The target is a PPM-type phosphatase domain-containing protein from Bacillota.

Target sequence: MEVAAYSDVGGRPRNEDTVRYRQLEPDGLCLVVADGLGGHGGGELASAAAAEEICAGWDGSAHPSALAGLIQRAHRRVQGMQTGRCAMKTTAVALVLAEGAAGWAHAGDSRLYWFRDGKLAFQTRDHSASQIAVALGDITVDQIRFHEDRNRVLRALGQEGSLNVETGGEAPLGPGRHAFLLCTDGFWEYVLEREMEADLAAASTPGQWLERMRARLEERVSGSNDNHTAAAVWL

Starting minibinder sequence: MKGLPVEEKAEILLKGNKEPLKKALKDYRELNLENADDYYQALFDLIMGVEEAADSEEEAKELIKLIVKKIEQ

Co-folded model of the target and the binder:
């Protein structure tokens, strides 16, 4: 199992993204990517607290329901950190690997992509306004990155009330090669899913995979681009 | 709801909700951005409910089209 991650402020004054992972021998991993939401104050605090709560609370299992419980705890922690002047919020997407199984969970528009033998097998659904347009047939999933409301997130840790966390998993992981990519919207807006596959095929390590995709992003961004973060896991 | 006819699933999902959803869909289509969080959330919750009720991705698409048609009549 190989892991690589990066996080970049882009063209913003502050990086409100957080990536964190915790490894247990021989093959255990908990990996979290969180995108602190701007415009509410304290996004960097929210994303850091969420990632810390999930990684620190991880029991070493690959159970999606246990992971969703950790995201619920992170949600309550973020709510507890809020003040009248700082209504901090964050997305979260998380992956747990243990004993040949994978579990994942998310809230918001940060994404998990799962590749099997070099081909995209699954990606998480954004909890965003543009997903309404997809459901109504006005756009395809590939066109979300061009949609005007792509940044309007409909679920976030720290929102008022309860949080519905979406889960998935594969137990056991089937034969062949497995790769996971977790990323914030500042990454996936600029890197096409077909390019993720092409760069996966050309890379020798998850670090090189991220470097190739990041090079594409850096050629496409303006000087005002959002924070961007990605983490990769090869099995 | 697994196994029910699509028309029956649509009736269940719309029960008591037709007028609020009609307003939400109208506001969405008119790009009425004031208080957008409320009607976007209502439409998103409907979509999640459809996907939970549907037996397949194909049925989910069919069910959404049917619900939209029923709302806009």
């Amino acid at each position: 199992m190989e892991v690589a991650a990066y996080s970049d402020v882009g063209g913003r004054p502050r990086n409100e993204d957080t990536v964190r992972y915790r490894q247990l021998e021989p093959d255990g991993l908990c990996l979290v990517v969180a995108d602190g939401l701007g415009g509410h104050g304290g996004g960097e605090l929210a994303s850091a607290a969420a990632a810390e709560e999930i990684c620190a609370g991880w029991d070493g299992s690959a159970h999606p329901s246990a992971l969703a419980g950790l995201i619920q705890r992170a949600h309550r922690r973020v709510q507890g950190m809020q003040t009248g002047r700082c209504a901090m919020k964050t997305t979260a997407v998380a992956l747990v690997l243990a004993e040949g199984a994978a579990g994942w969970a998310h809230a918001g528009d940060s994404r998990l992509y799962w590749f099997r033998d070099g081909k995209l097998a699954f990606q998480t659904r954004d909890h965003s306004a543009s997903q309404i347009a997809v459901a109504l047939g006005d756009i395809t999933v590939d066109q979300i990155r061009f949609h005007e409301d792509r940044n309007r997130v409909l679920r976030a840790l720290g929102q008022e009330g309860s949080l519905n966390v979406e889960t998935g998993g594969e137990a056991p992981l089937g034969p062949g090669r497995h790769a996971f990519l977790l990323c914030t919207d500042g990454f996936w807006e600029y890197v096409l899913e077909r390019e993720m596959e092409a760069d996966l095929a050309a890379a020798s390590t998850p670090g090189q995979w991220l470097e190739r995709m990041r090079a594409r992003l850096e050629e496409r961004v303006s000087g005002s681009n959002d924070n961007h973060t990605a983490a990769a896991v090869w099995l | 709801m697994k196994g029910l006819p699509v028309e029956e699933k649509a009736e269940i999902l719309l029960k008591g909700n037709k007028e609020p959803l009609k307003k939400a869909l109208k506001d969405y289509r008119e790009l009425n951005l004031e208080n957008a969080d409320d009607y976007y959330q209502a439409l998103f919750d409907l979509i999640m409910g459809v996907e939970e009720a549907a037996d397949s991705e194909e049925e989910a698409k069919e069910l959404i089209k049917l619900i939209v048609k029923k709302i806009e009549q």

All structures and binding outcomes described here are computed predictions, not laboratory measurements.

The first step makes the mutation L43S in helix 3 of the starting binder, which serves as the reference, the best design so far. The predicted effect is strongly negative. L43 rests against the target's I132, whereas the serine variant cannot be placed on the target with confidence. A small, polar side chain is probably a poor cover for this hydrophobic spot.

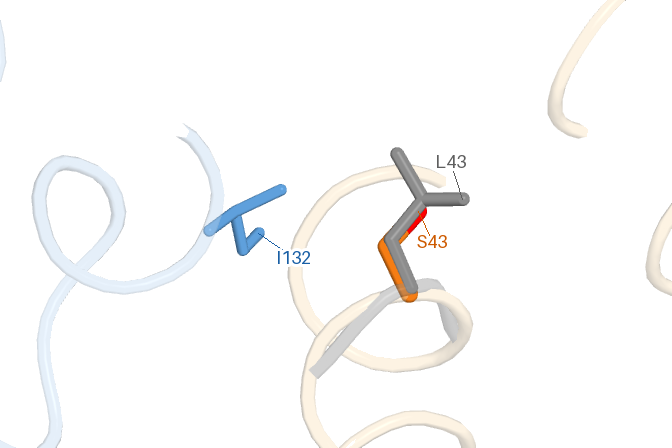
L43S beside target I132, with the old side chain in gray, the new one in orange and the target in blue. These views use one predicted model apiece and draw its polar contacts as dashes; only those that persist from model to model count as bonds in the text.

Step 2 combines D37I and F44Y, both in helix 3, and is computed to be highly unfavorable. In the reference, D37 forms a salt bridge with target R152, and F44 lies against target H127, I132, L154 and R155. The variant has no reliable bound arrangement. Losing the charge pair, pushing a hydroxyl into a packed site, or both could be responsible.

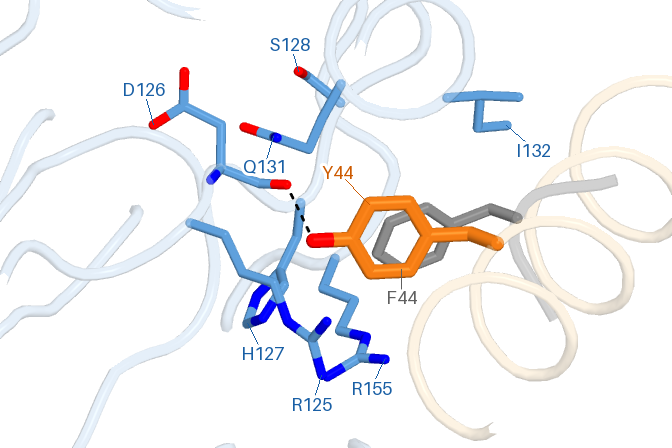
F44Y among target residues including H127, Q131, I132 and R155.

Step 3 introduces L31R in a binder loop and D45E in helix 3, and the variant far outperforms the reference in silico. Neither original residue keeps a lasting contact with the target. R31 now forms salt bridges with the target's acidic E148 and D149, while E45, one methylene longer than aspartate, reaches target R155. Both additions match opposite charges, though this step alone cannot divide the credit. The double mutant becomes the reference.

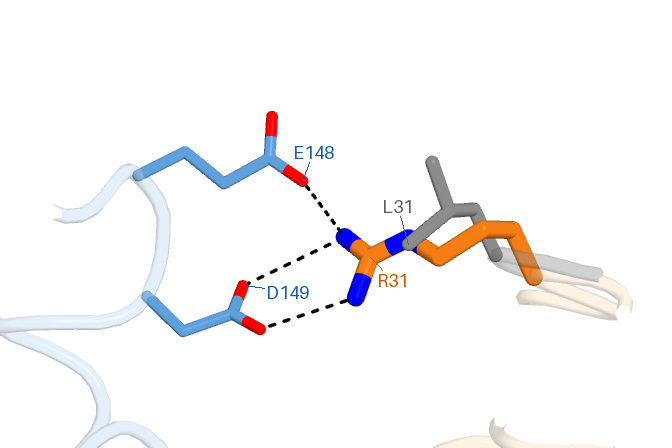
L31R with target E148 and D149.

In step 4, Y28F in helix 2 and F44N in helix 3 together have a large negative predicted effect. F28 keeps the tyrosine's contacts with target I132 and L136 and adds A133. N44, however, only grazes target R155, where phenylalanine covers a broad patch. Binder E45 also loses its salt bridge, and new contacts elsewhere, including a bridge from binder R29 to target D138, do not compensate. The missing ring at position 44 is the likelier cause, although the mutations are not tested separately.

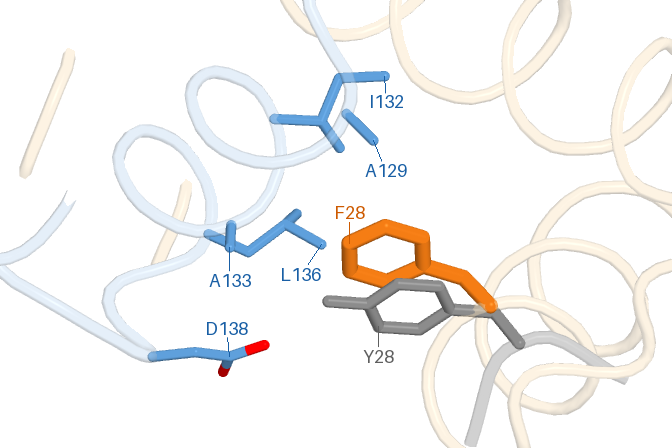
Y28F near target I132, A133, L136 and D138.

Step 5 pairs L43Y with E51W in helix 3 and underperforms in silico. Y43 retains the contact with target I132 and extends to L136. W51 still lies against target R125 but cannot form the glutamate's salt bridge, and binder M48 loses contact with that arginine. The cost might come from the lost charge or from accommodating either bulky ring, and the contacts do not settle which.

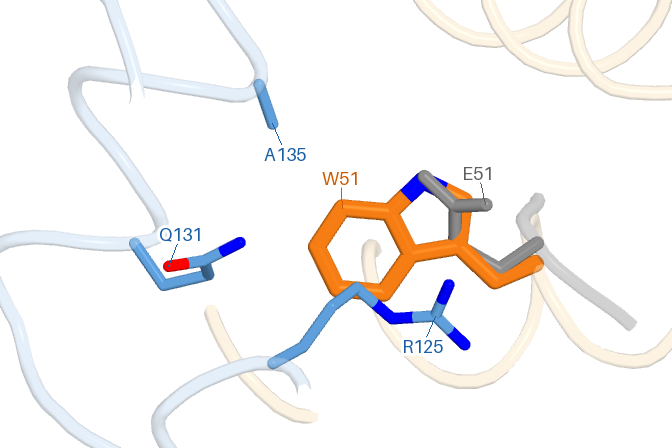
E51W alongside target R125, Q131 and A135.

For step 6, Y40F and A42L in helix 3, the predicted effect is positive. Y40 sits against target A129, I132, R152 and L154 and hydrogen-bonds to D149. Phenylalanine keeps all these neighbors, with simple packing replacing the hydrogen bond, so the hydroxyl appears dispensable. Binder R31 also settles against target E148. Position 42 makes no persistent target contact as either alanine or leucine, so any contribution from it is presumably indirect. Both mutations pass into the new reference.

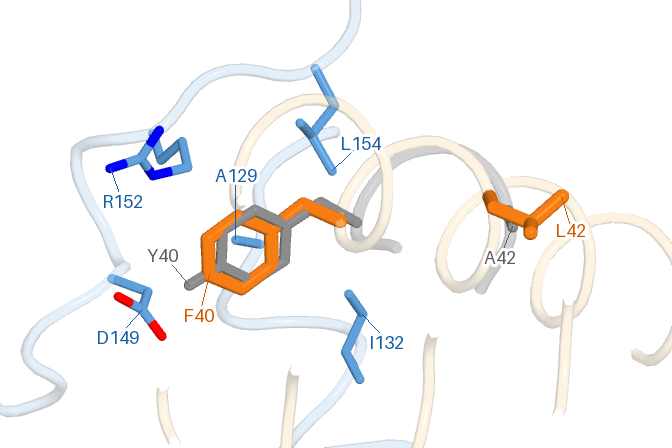
Y40F and A42L with target A129, I132, D149, R152 and L154.

Step 7 tests F40I with L43F, a pair computed to be very unfavorable. I40 keeps target I132 and L154 and picks up H127, but gives up A129, D149 and R152. The larger F43 touches target L136 as well as I132. The whole binder shifts, bringing its Y28 onto target A129 while separating its D37 from target R152 and its F44 from target L154. Redistributing bulk along the helix plausibly spoils the fit, even though both new side chains are hydrophobic.

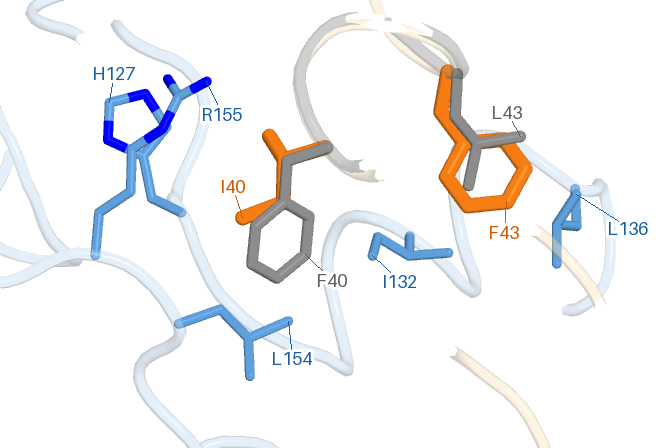
F40I and L43F near target H127, I132, L136 and L154, with the old binder superimposed on the new pose.

With L25M in helix 2 and R31I in the loop, step 8 underperforms by a wide margin in silico. M25 makes fuller contact with target L136 than leucine does. I31, in contrast, has no stable partner, and the salt bridges to target E148 and D149 disappear. Neither leucine nor isoleucine at binder position 31 engages this acidic patch, which suggests that the reach and positive charge of arginine matter.

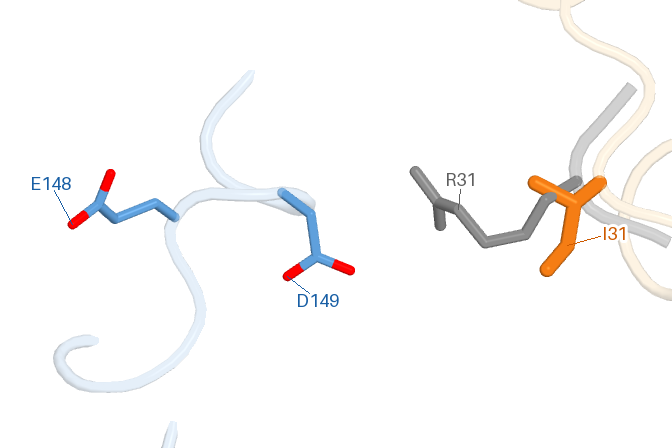
R31I opposite target E148 and D149.

Step 9 makes Y28N and E45S, and the predicted effect is sharply negative. The ring of Y28 covers target I132 and L136, whereas the short, polar asparagine merely brushes L136. Serine at position 45 loses the salt bridge to target R155. Hydrophobic packing and a charge pair are thus removed at once, and either could contribute.

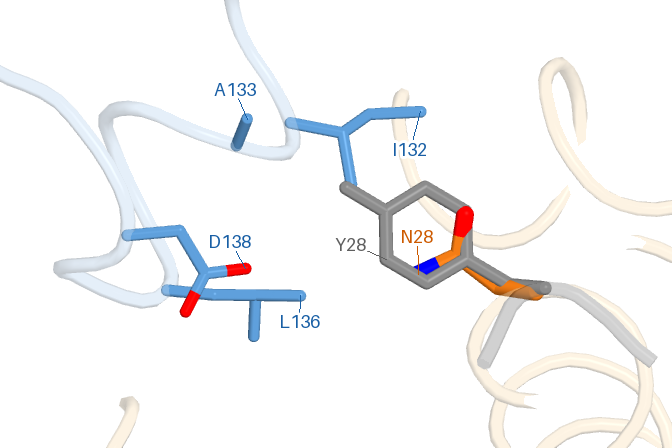
Y28N beside target I132, A133, L136 and D138.

The helix 3 mutations of step 10, A36Q and F40R, are computed to be unfavorable. A36 has only a glancing contact with target R152, and glutamine finds no regular partner. R40 preserves much of the phenylalanine's packing and forms a salt bridge with target D149, but it also brings a positive charge close to target R152. That repulsion, with the cost of partly burying a charge, may outweigh the new bridge.

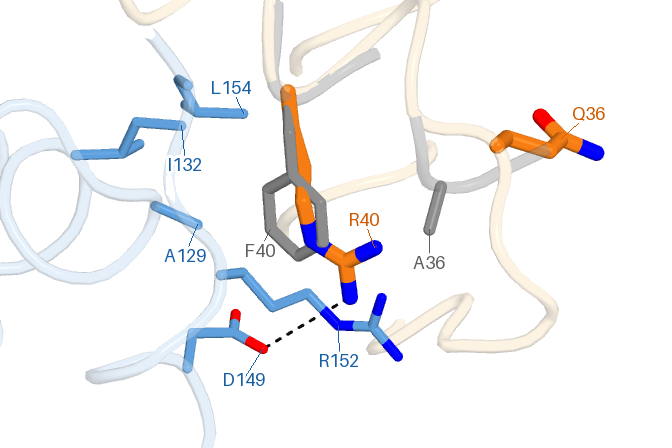
F40R and A36Q with target A129, I132, D149, R152 and L154.

Step 11 makes E45D alone, and the predicted effect is about neutral. The shorter aspartate no longer holds target R155, so that salt bridge seems to be worth little here. By inference, L31R probably supplies most of the gain in step 3, and Y28N may account for much of the loss in step 9. The reference keeps E45.

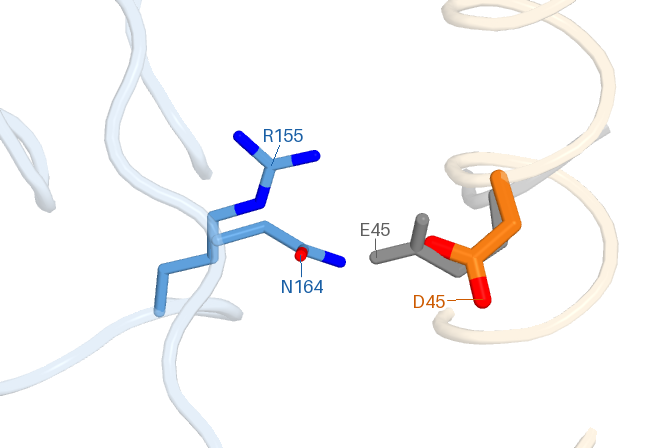
E45D near target R155 and N164.

Step 12 combines F40I with E45D and underperforms the reference in silico. D45 again lacks the bridge to target R155, while I40 touches target A129, I132, R152 and L154 but not D149. Because E45D alone makes little difference, the loss points to F40I. A smaller, beta-branched side chain probably fills this site less well than a flat ring.

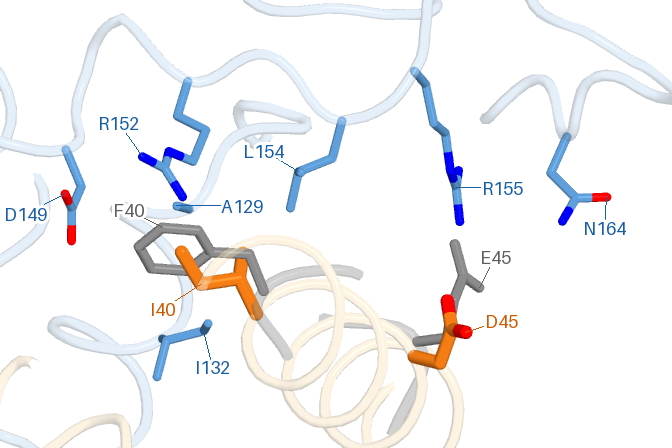
F40I and E45D among target residues including I132, D149, R152 and R155.

In step 13, the neighboring mutations F40K and Q41W leave the computed outcome essentially unchanged. K40 lies against target A129 and I132 and pairs with D149, but its charge sits near that of R152. Binder R31 meanwhile loses its own bridge to D149. W41 covers target L154, which glutamine scarcely reaches and position 40 no longer contacts. Gains and losses may cancel, so lysine alone is not shown to equal phenylalanine. Neither mutation is carried forward.

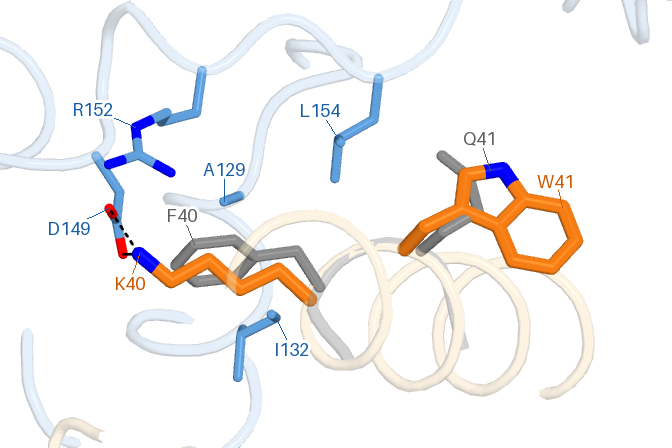
F40K and Q41W with target A129, I132, D149, R152 and L154.

Step 14 introduces E51R in helix 3 and I64R in helix 4, with a negative predicted effect. R51 remains against target R125, but an attractive charge pair becomes a pair of like charges. R64 keeps the isoleucine's contact with target A135 and adds a hydrogen bond to its backbone. Repulsion from R125 is a reasonable explanation, although placing a charge beside the nonpolar A135 may also carry a cost.

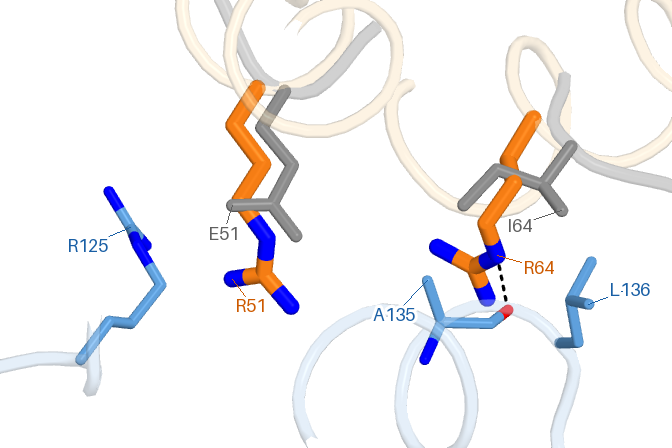
E51R and I64R beside target R125, A135 and L136.

The single mutation of step 15, E51Y, is computed to be favorable. Tyrosine gives up the salt bridge to target R125 but continues to lie against it, and binder M48 loses its contact with that residue. These changes do not by themselves explain the gain. Aromatic rings can interact well with arginine, which may apply here; if so, the loss in step 5 could reflect L43Y or the greater bulk of tryptophan. Y51 joins the reference.

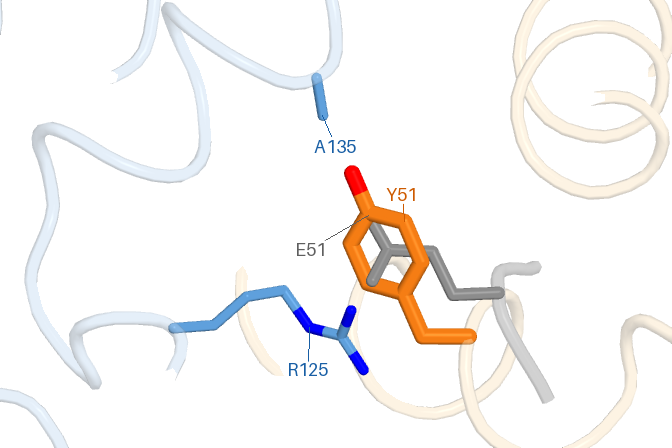
E51Y with target R125 and A135.

Step 16, Y28Q, underperforms in silico. Glutamine still reaches target I132 but leaves L136, and binder F44 loses a contact with target Q131. Since the mutation is made alone, it supports the reading of step 9: a polar amide seems to cover this hydrophobic face of the target helix less effectively than an aromatic ring.

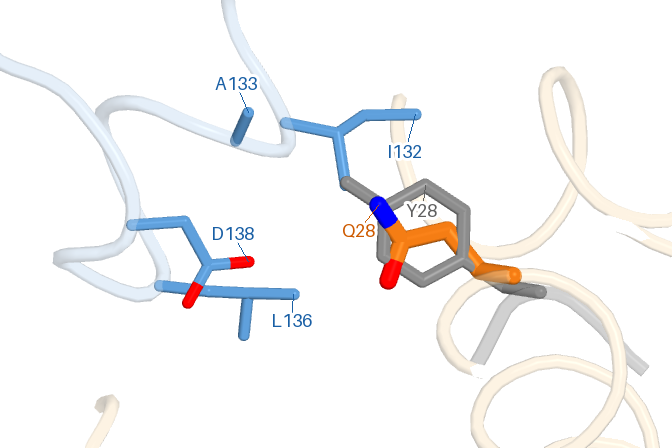
Y28Q near target I132, A133, L136 and D138.

Step 17 makes A36K, which has no appreciable predicted effect. Alanine only skims target R152, and lysine puts a like charge nearby without an evident penalty. A flexible side chain at the edge of the interface can perhaps keep its charge in water. The reference retains A36.

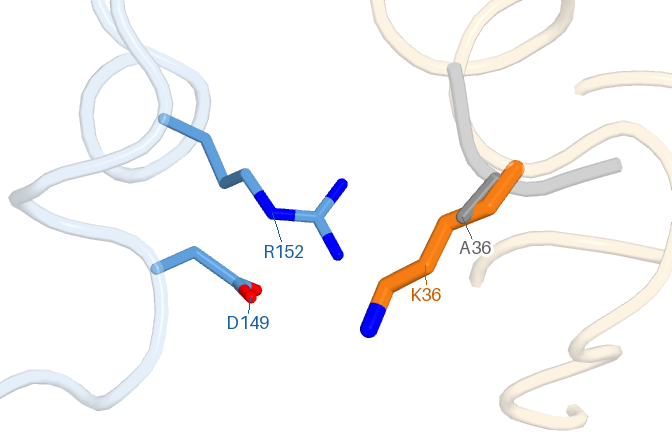
A36K beside target D149 and R152.

The best design overall is the reference set in step 15, carrying L31R, Y40F, A42L, D45E and E51Y. It far outperforms the starting binder in silico, and its interface is predicted with confidence.

Final sequence: MKGLPVEEKAEILLKGNKEPLKKALKDYRERNLENADDYFQLLFELIMGVYEAADSEEEAKELIKLIVKKIEQ

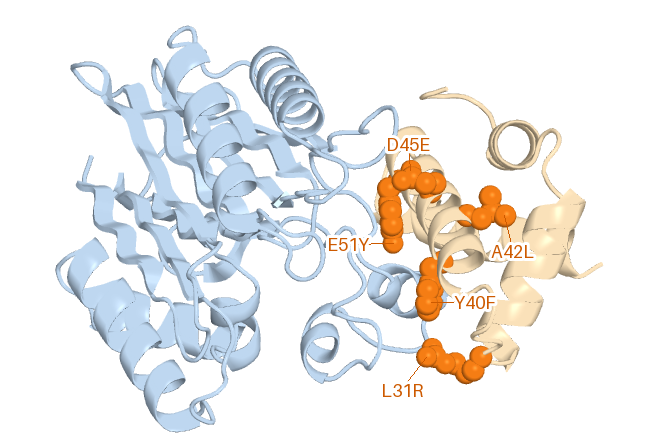
The final complex, with the target in pale blue, the binder in pale orange and side chains that differ from the start as orange spheres.

Against this target, the predictions favor a hydrophobic binder face centered on target I132 and extending to A129, A135, L136 and L154. Binder Y28, F40 and F44 supply aromatic rings, and L43, I47 and I64 add aliphatic packing. Single mutations support the roles of Y28 and L43, and phenylalanine is preferred to isoleucine at position 40. The evidence for F44 and I64 comes from paired mutations, and that for I47 from contacts alone.

Around this face, the predictions favor side chains suited to the target's charged loops. The clearest case is an arginine at binder position 31, facing target E148 and D149. An acid at binder position 37 pairs with target R152, though its value is never isolated, while the bridge from binder E45 to target R155 appears optional. At binder position 51, tyrosine is preferred to glutamate against target R125, which in the final complex also forms a salt bridge with binder E57.

The changes to avoid, as computed, are small or polar replacements at binder positions 28, 43 and probably 44, and an aliphatic residue at 31. Variants with a ring at 43 or an arginine at 40 or 51 also fare poorly, each alongside a second mutation. A new hydrogen bond or salt bridge does not ensure better predicted binding, and it has to be weighed against the packing it replaces and the charges beside it.